The target is a HigB family toxin from a type II toxin-antitoxin system of Truepera. The site is built mostly from strands, with some helix and loop residues, and mixes hydrophobic and charged side chains.

Target sequence: MNVVAPRTLRAFWEKHPHAETPLRDWLKLMQGSSFTNFSKLREVFPSADYVAAQELSIFNIGGNKYRLVTFIRYTSQTVFIKRVMTHAEYTRWNAQRRP

The starting binder is a nanobody: QVQLQESGGGLVQPGGSLRLSCIASGRTSGIAMIGWFRQVPGKERTFVSGIFWDDDDEYYVNSVKGRFTISRDRAKNTVYLQMNSLKPEDTAVYYCAAIVYGEKPDYWGQGTQVTVSS

Computed backbone of the complex, before any changes:
Amino acid sequence: MNVVAPRTLRAFWEKHPHAETPLRDWLKLMQGSSFTNFSKLREVFPSADYVAAQELSIFNIGGNKYRLVTFIRYTSQTVFIKRVMTHAEYTRWNAQRRP
Amino acid sequence: QVQLQESGGGLVQPGGSLRLSCIASGRTSGIAMIGWFRQVPGKERTFVSGIFWDDDDEYYVNSVKGRFTISRDRAKNTVYLQMNSLKPEDTAVYYCAAIVYGEKPDYWGQGTQVTVSS
């Protein structure tokens, strides 16, 4: 799949060094994969969450330490990285976007 | 349905600039993203730049970062692609596309030719 904005990941792990290896592993796996839908994606990422209202796919990175928020368009095989956050940052961000 | 109308293509010398416009009409409330794709004959359409409708997050493919700028005029329901420092490699048909929520097909404009040549 084509991943747009992979440099967002680099900026994050420069601040959070323990995130680098799991984020690089995620990126390599996504770039080497051709998932047709979320169900197929969950076969590889069983802990991934789906937010139906905004069609977001949320990945757990480094166990429960980090959250990767994406928008995935399967018809174009494109993944847009919207946010990468610590678990605490994600909890705050998620609460704020739900009015 | 969403209808898209592109404009602003043309012939330009290397280092020149063009501004593409995409006017969206119809049911625009269901749009997730409006983006620009480009296609060279014999190849698939490839993503160039896009803007998310809800939060205005901007995306660029690496080859155009720093040269192209996407923007939106909410009053005119229009998305712009400012293309600066154009290169021969940017020569393509540029398509405006609307990605809508709900696993619906993408909506496409008719395309506009951009040619960068000496």

Numbering runs sequentially along each chain and follows no antibody scheme. Nothing here is measured in a laboratory: every structure and outcome is a model's prediction.

At the start, binder residues A32, M33, F47, F52, Y59 and I99 cover a hydrophobic patch formed by target V4, F71 and F80. In CDR2, D55 and D57 face target K82 and R83, while CDR3 runs past target Q54, E55 and R73. Each candidate makes substitutions in the template, the best binder design so far.

The first candidate combines Y59→S and E103→F, and the model finds it about as likely to bind as the template. Serine only grazes target A5 and I81, giving up tyrosine's broader hydrophobic contact. Phenylalanine removes a negative charge near target E55 but hardly reaches target T75. A loss and a gain may be cancelling.

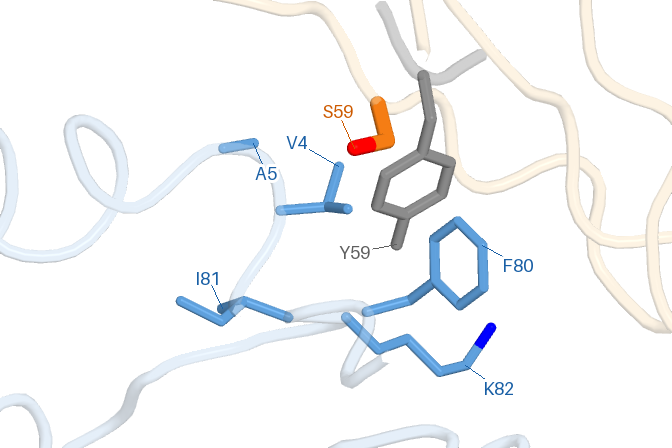
Y59→S near target V4, A5, F80 and I81, with the old side chain gray, the new one orange and target residues blue. These views use one predicted model apiece and draw its polar contacts as dashes; the text goes by what most predictions agree on, which may be fewer bonds.

G102→S leaves the predicted chance of binding much the same. The backbone hydrogen bond to target E55 persists and serine adds its own, while binder E103 now pairs with target R73. Extra polar contacts need not improve a design.

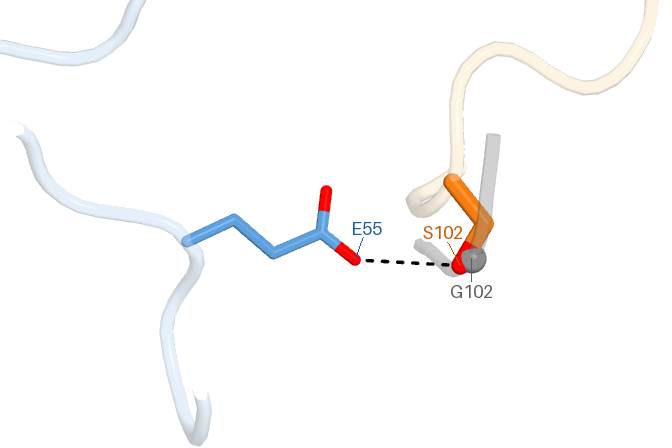
G102→S beside target E55.

With A32→E and D106→E, the candidate is far less likely to bind, by the model. In the template, A32 lies against target F71 and D106 forms a salt bridge with target R73; the candidate cannot be placed reliably. Burying a charge against F71 is a plausible cause, but the two effects are not separated.

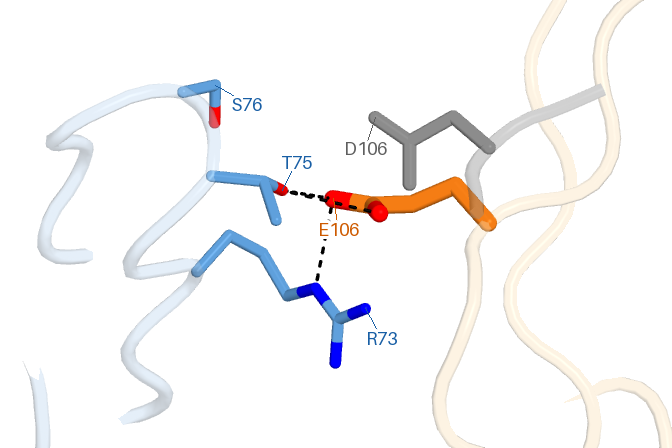
D106→E with target R73, T75 and S76.

G30→S with D106→Y makes binding more likely in the model, and this candidate becomes the template. Tyrosine trades the salt bridge for packing against target R73 and a hydrogen bond to target S76, while binder E103 takes up the charge pairing with R73. Position 30 has no stable contact before or after, so tyrosine is the likelier contributor, though it is not tested alone.

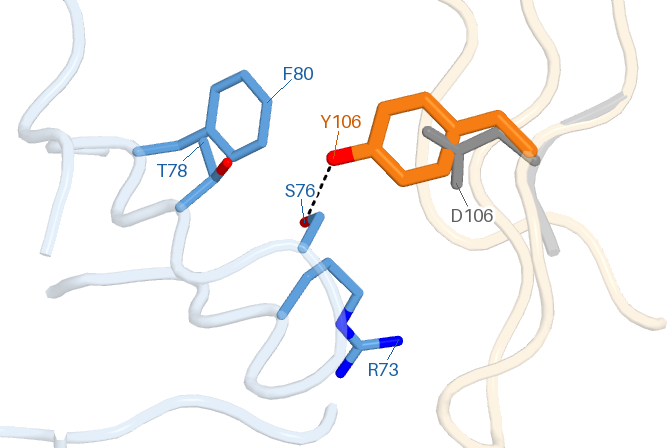
D106→Y among target R73, S76, T78 and F80, with the old binder superimposed on the new pose.

M33→I makes no real difference to the predicted likelihood of binding. Methionine touches target F80, and isoleucine reaches F71 as well. Either hydrophobic side chain seems adequate, and the template keeps methionine.

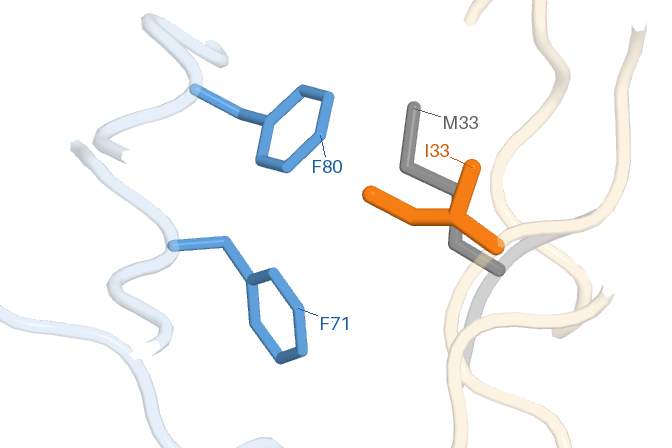
M33→I beside target F71 and F80.

The candidate with D57→Q and G102→D is, by the model, about as likely to bind as the template. Glutamine loses the salt bridges to target K82 and R83 but rests against K82 and hydrogen-bonds to its backbone, which may compensate. D102 keeps the backbone bond to target E55 despite their like charges.

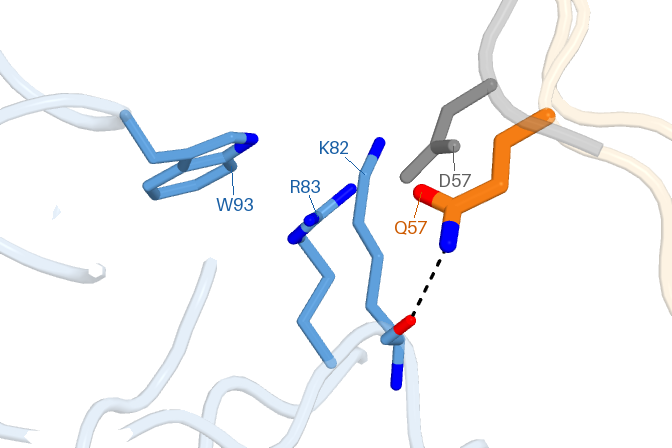
D57→Q with target K82, R83 and W93.

Pairing F52→E with Y59→R sharply lowers the modelled chance of binding. F52 had lain against target F71 and K82, and Y59 against target A5 and I81; now no dependable arrangement emerges. Both substitutions bring charge to a largely hydrophobic surface, and either could be responsible.

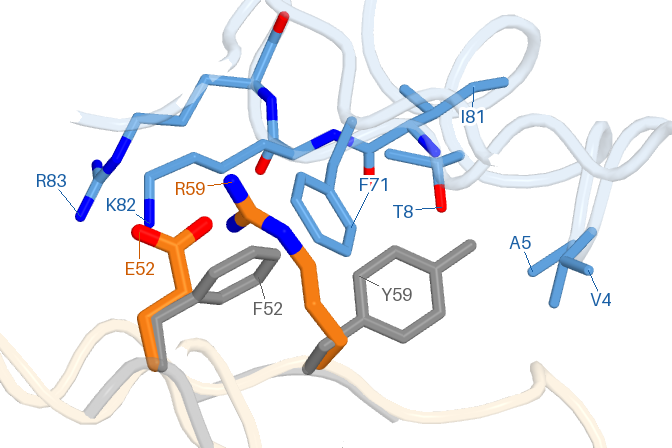
F52→E and Y59→R, superimposed on the earlier pose, near target A5, F71, I81 and K82.

For M33→L with V100→Q, the prediction is essentially unchanged. Leucine preserves the contact with target F80. Position 100 bonds to target R73 through its backbone, which glutamine supplies just as valine does.

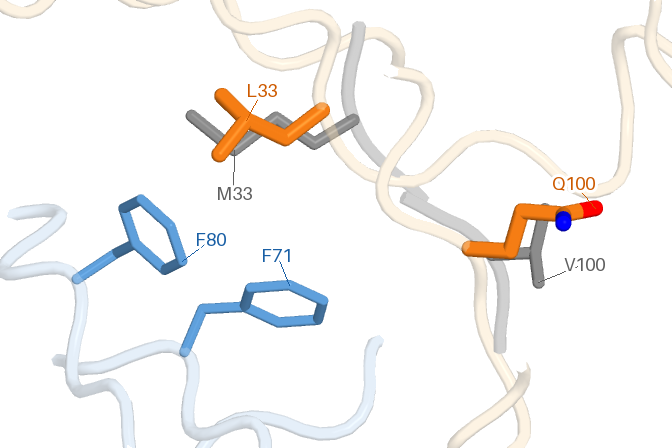
M33→L and V100→Q with target F71 and F80.

E103→Q gives a candidate that the model finds more likely to bind, and it is carried forward. Glutamate had a salt bridge to target R73 and hydrogen bonds to target Y74 and T75. Glutamine gives up the bridge, stays against R73 and Y74, and bonds to the backbone of target I72 and Y74. An amide can donate hydrogen bonds as well as accept them, which may suit this exposed backbone better.

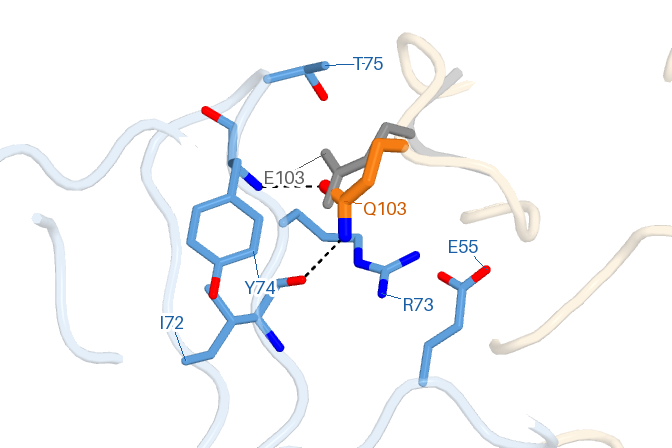
E103→Q among target E55, I72, R73, Y74 and T75.

After Y101→L, binding is predicted to be far less likely. Both side chains touch target Q54 and E55, so the local contacts do not explain the drop. Contacts shift elsewhere, with binder N62 leaving target R7, for example. Perhaps a flat ring seats the loop in a way that branched leucine cannot.

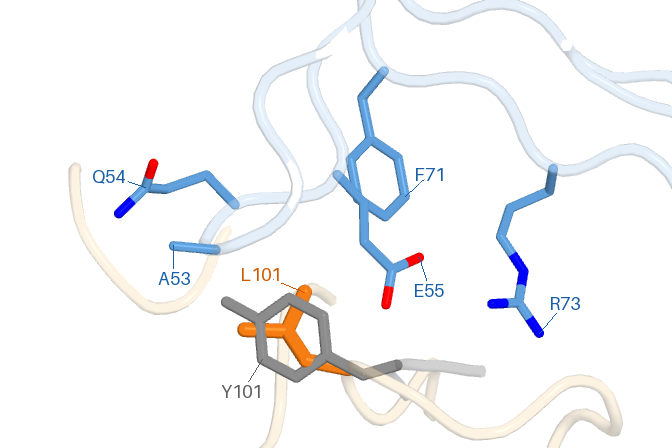
Y101→L near target Q54, E55, F71 and R73.

Y106→P is less likely to bind, by the model. Tyrosine's packing against target R73 and S76 disappears, as does its hydrogen bond to S76, and proline makes no lasting contact. This supports a useful role for tyrosine, although proline may also strain the loop.

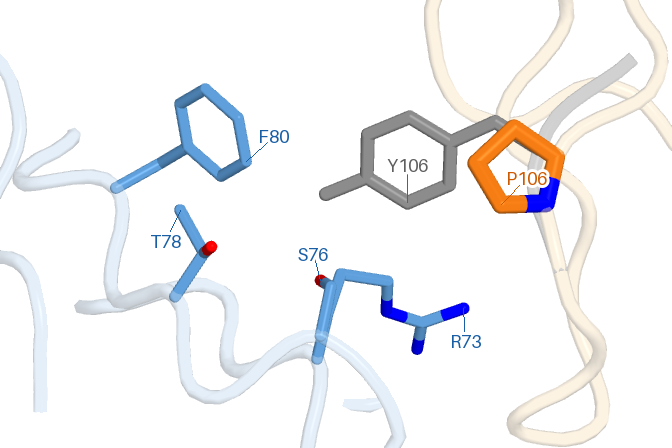
Y106→P with target R73, S76, T78 and F80.

G102→D alone leaves the modelled likelihood of binding about level. The backbone bond to target E55 again survives, and the neighbouring like charges carry no evident cost.

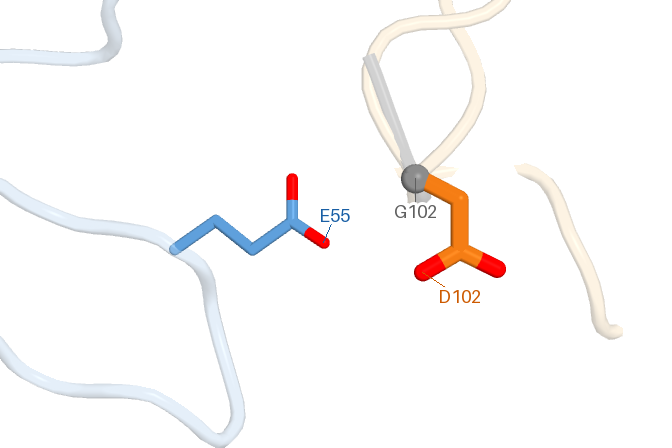
G102→D beside target E55.

With Y59→L, the model finds binding far more likely, and the substitution enters the template. Tyrosine had touched target A5 and I81 and bonded to the backbone of target V4 and I81. Leucine instead settles against target F80. A compact hydrophobic side chain apparently fits this patch better, even at the price of hydrogen bonds.

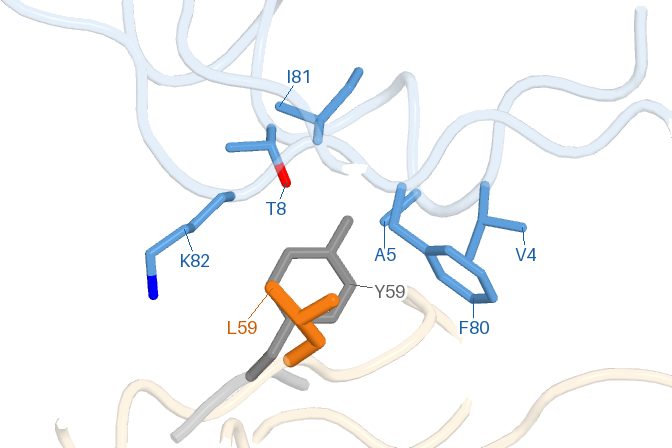
Y59→L among target V4, A5, F80 and I81.

D57→N together with I99→E is far less likely to bind, by the model. Asparagine replaces the salt bridges to target K82 and R83 with a bond to the K82 backbone. E99 gains a salt bridge to target R73 but lies, as isoleucine did, against target F71 and F80. Burying a carboxylate there probably costs more than the bridge repays, though D57→N may share the blame.

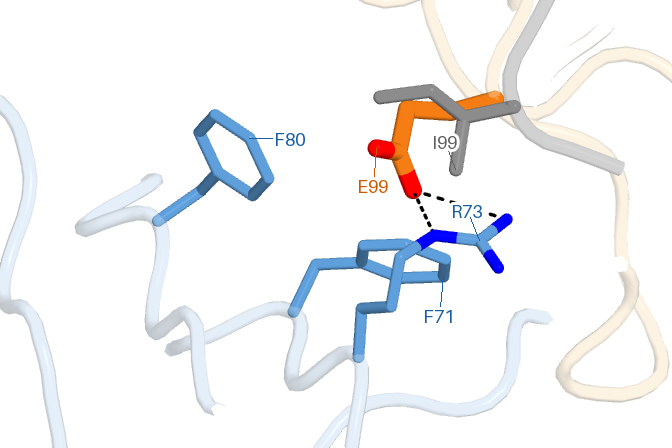
I99→E with target F71, R73 and F80.

Combining D57→N with L59→M lowers the predicted chance of binding. N57 again lacks the salt bridges, while methionine keeps leucine's contact with target F80 and adds V4. Either substitution could account for the decline. Its smaller size suggests that I99→E adds harm in the previous candidate.

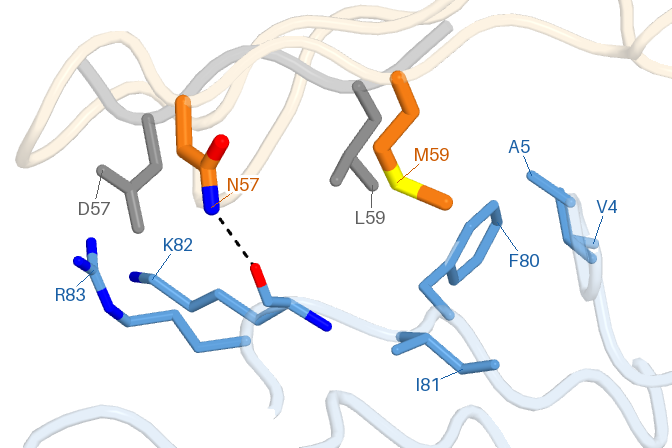
L59→M and D57→N near target V4, F80, K82 and R83.

G102→H is about as likely to bind as the template, by the model. Histidine keeps the same backbone bond to target E55 as glycine, serine and aspartate, so the side chain seems to matter little.

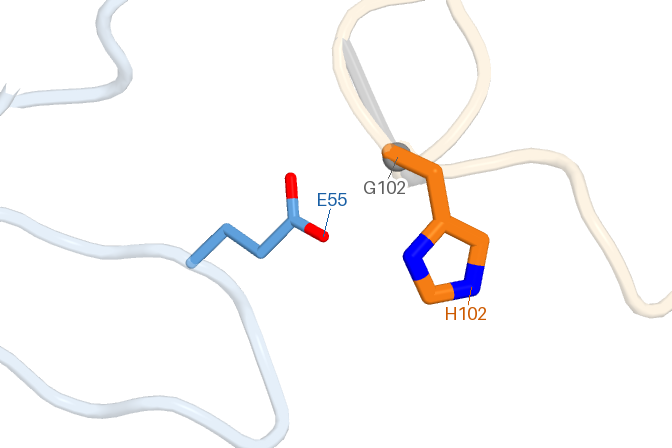
G102→H beside target E55.

F52→L makes predicted binding far less likely. Phenylalanine had rested against target F71 and K82, and with leucine the model finds no convincing placement for the binder. Hydrophobicity alone appears insufficient; the ring's size or shape probably matters.

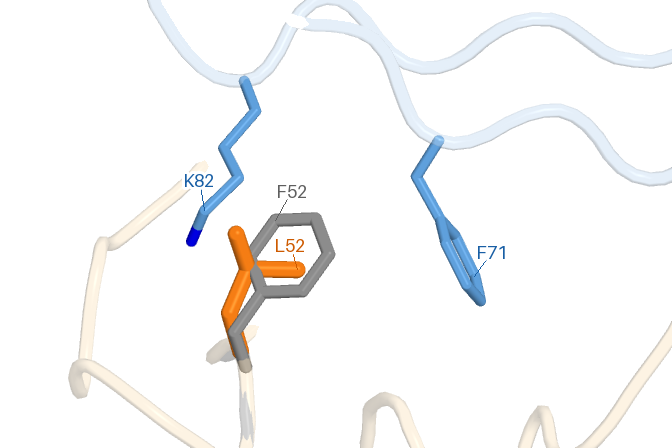
F52→L, superimposed on the earlier pose, with target F71 and K82.

The model rates E58→T with L59→Y as far less likely to bind. Position 58 has no consistent target contact in either form. Tyrosine returns to target A5 and I81, and leucine's contact with target F80 is lost. This mirrors the earlier single substitution at 59, making tyrosine the probable cause.

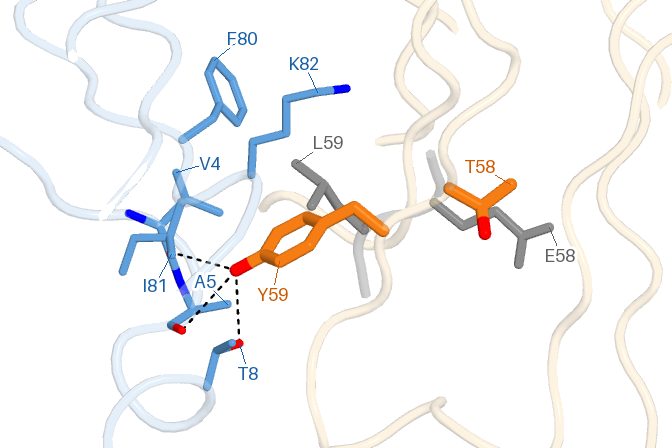
L59→Y and E58→T near target V4, A5, F80 and I81.

Y101→F scarcely changes the modelled chance of binding, and the template keeps tyrosine. Phenylalanine lies against target Q54 and E55 just as tyrosine does. Taken with the leucine result, this suggests that the ring matters and the hydroxyl is dispensable.

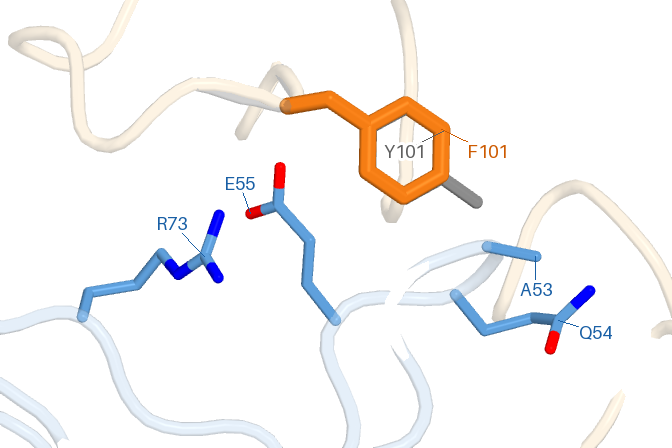
Y101→F with target A53, Q54, E55 and R73.

The best design overall carries G30→S, Y59→L, E103→Q and D106→Y. By the model, it is far more likely to bind than the starting nanobody, and its interface is predicted with confidence.

Final sequence: QVQLQESGGGLVQPGGSLRLSCIASGRTSSIAMIGWFRQVPGKERTFVSGIFWDDDDELYVNSVKGRFTISRDRAKNTVYLQMNSLKPEDTAVYYCAAIVYGQKPYYWGQGTQVTVSS

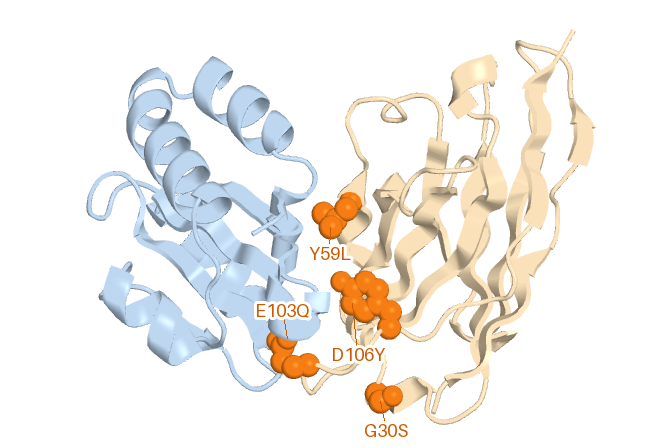
The whole final complex, with the target pale blue, the binder pale orange and side chains that differ from the start as orange spheres.

Against this target, the predictions favor an uncharged, hydrophobic cover for V4, F71 and F80. The binder supplies it with phenylalanine at 52 and leucine at 59, supported by A32, F47, I99 and methionine, isoleucine or leucine at 33. In CDR3, they favor an aromatic ring at 101 against target Q54 and E55, glutamine at 103 along the backbone of target I72 and Y74, and probably tyrosine at 106 beside target R73 and S76. Binder D55 and D57 complement target K82 and R83, although glutamine appears acceptable at 57. Binder positions 100 and 102 work through their backbones and tolerate the side chains tried.

The predictions argue against leucine in place of the binder's rings at 52 and 101, proline at 106, and a return to tyrosine at 59. On the less direct evidence of paired substitutions, they also disfavor asparagine at 57 and charged side chains at 32, 52, 59 and 99, where the binder meets the hydrophobic patch.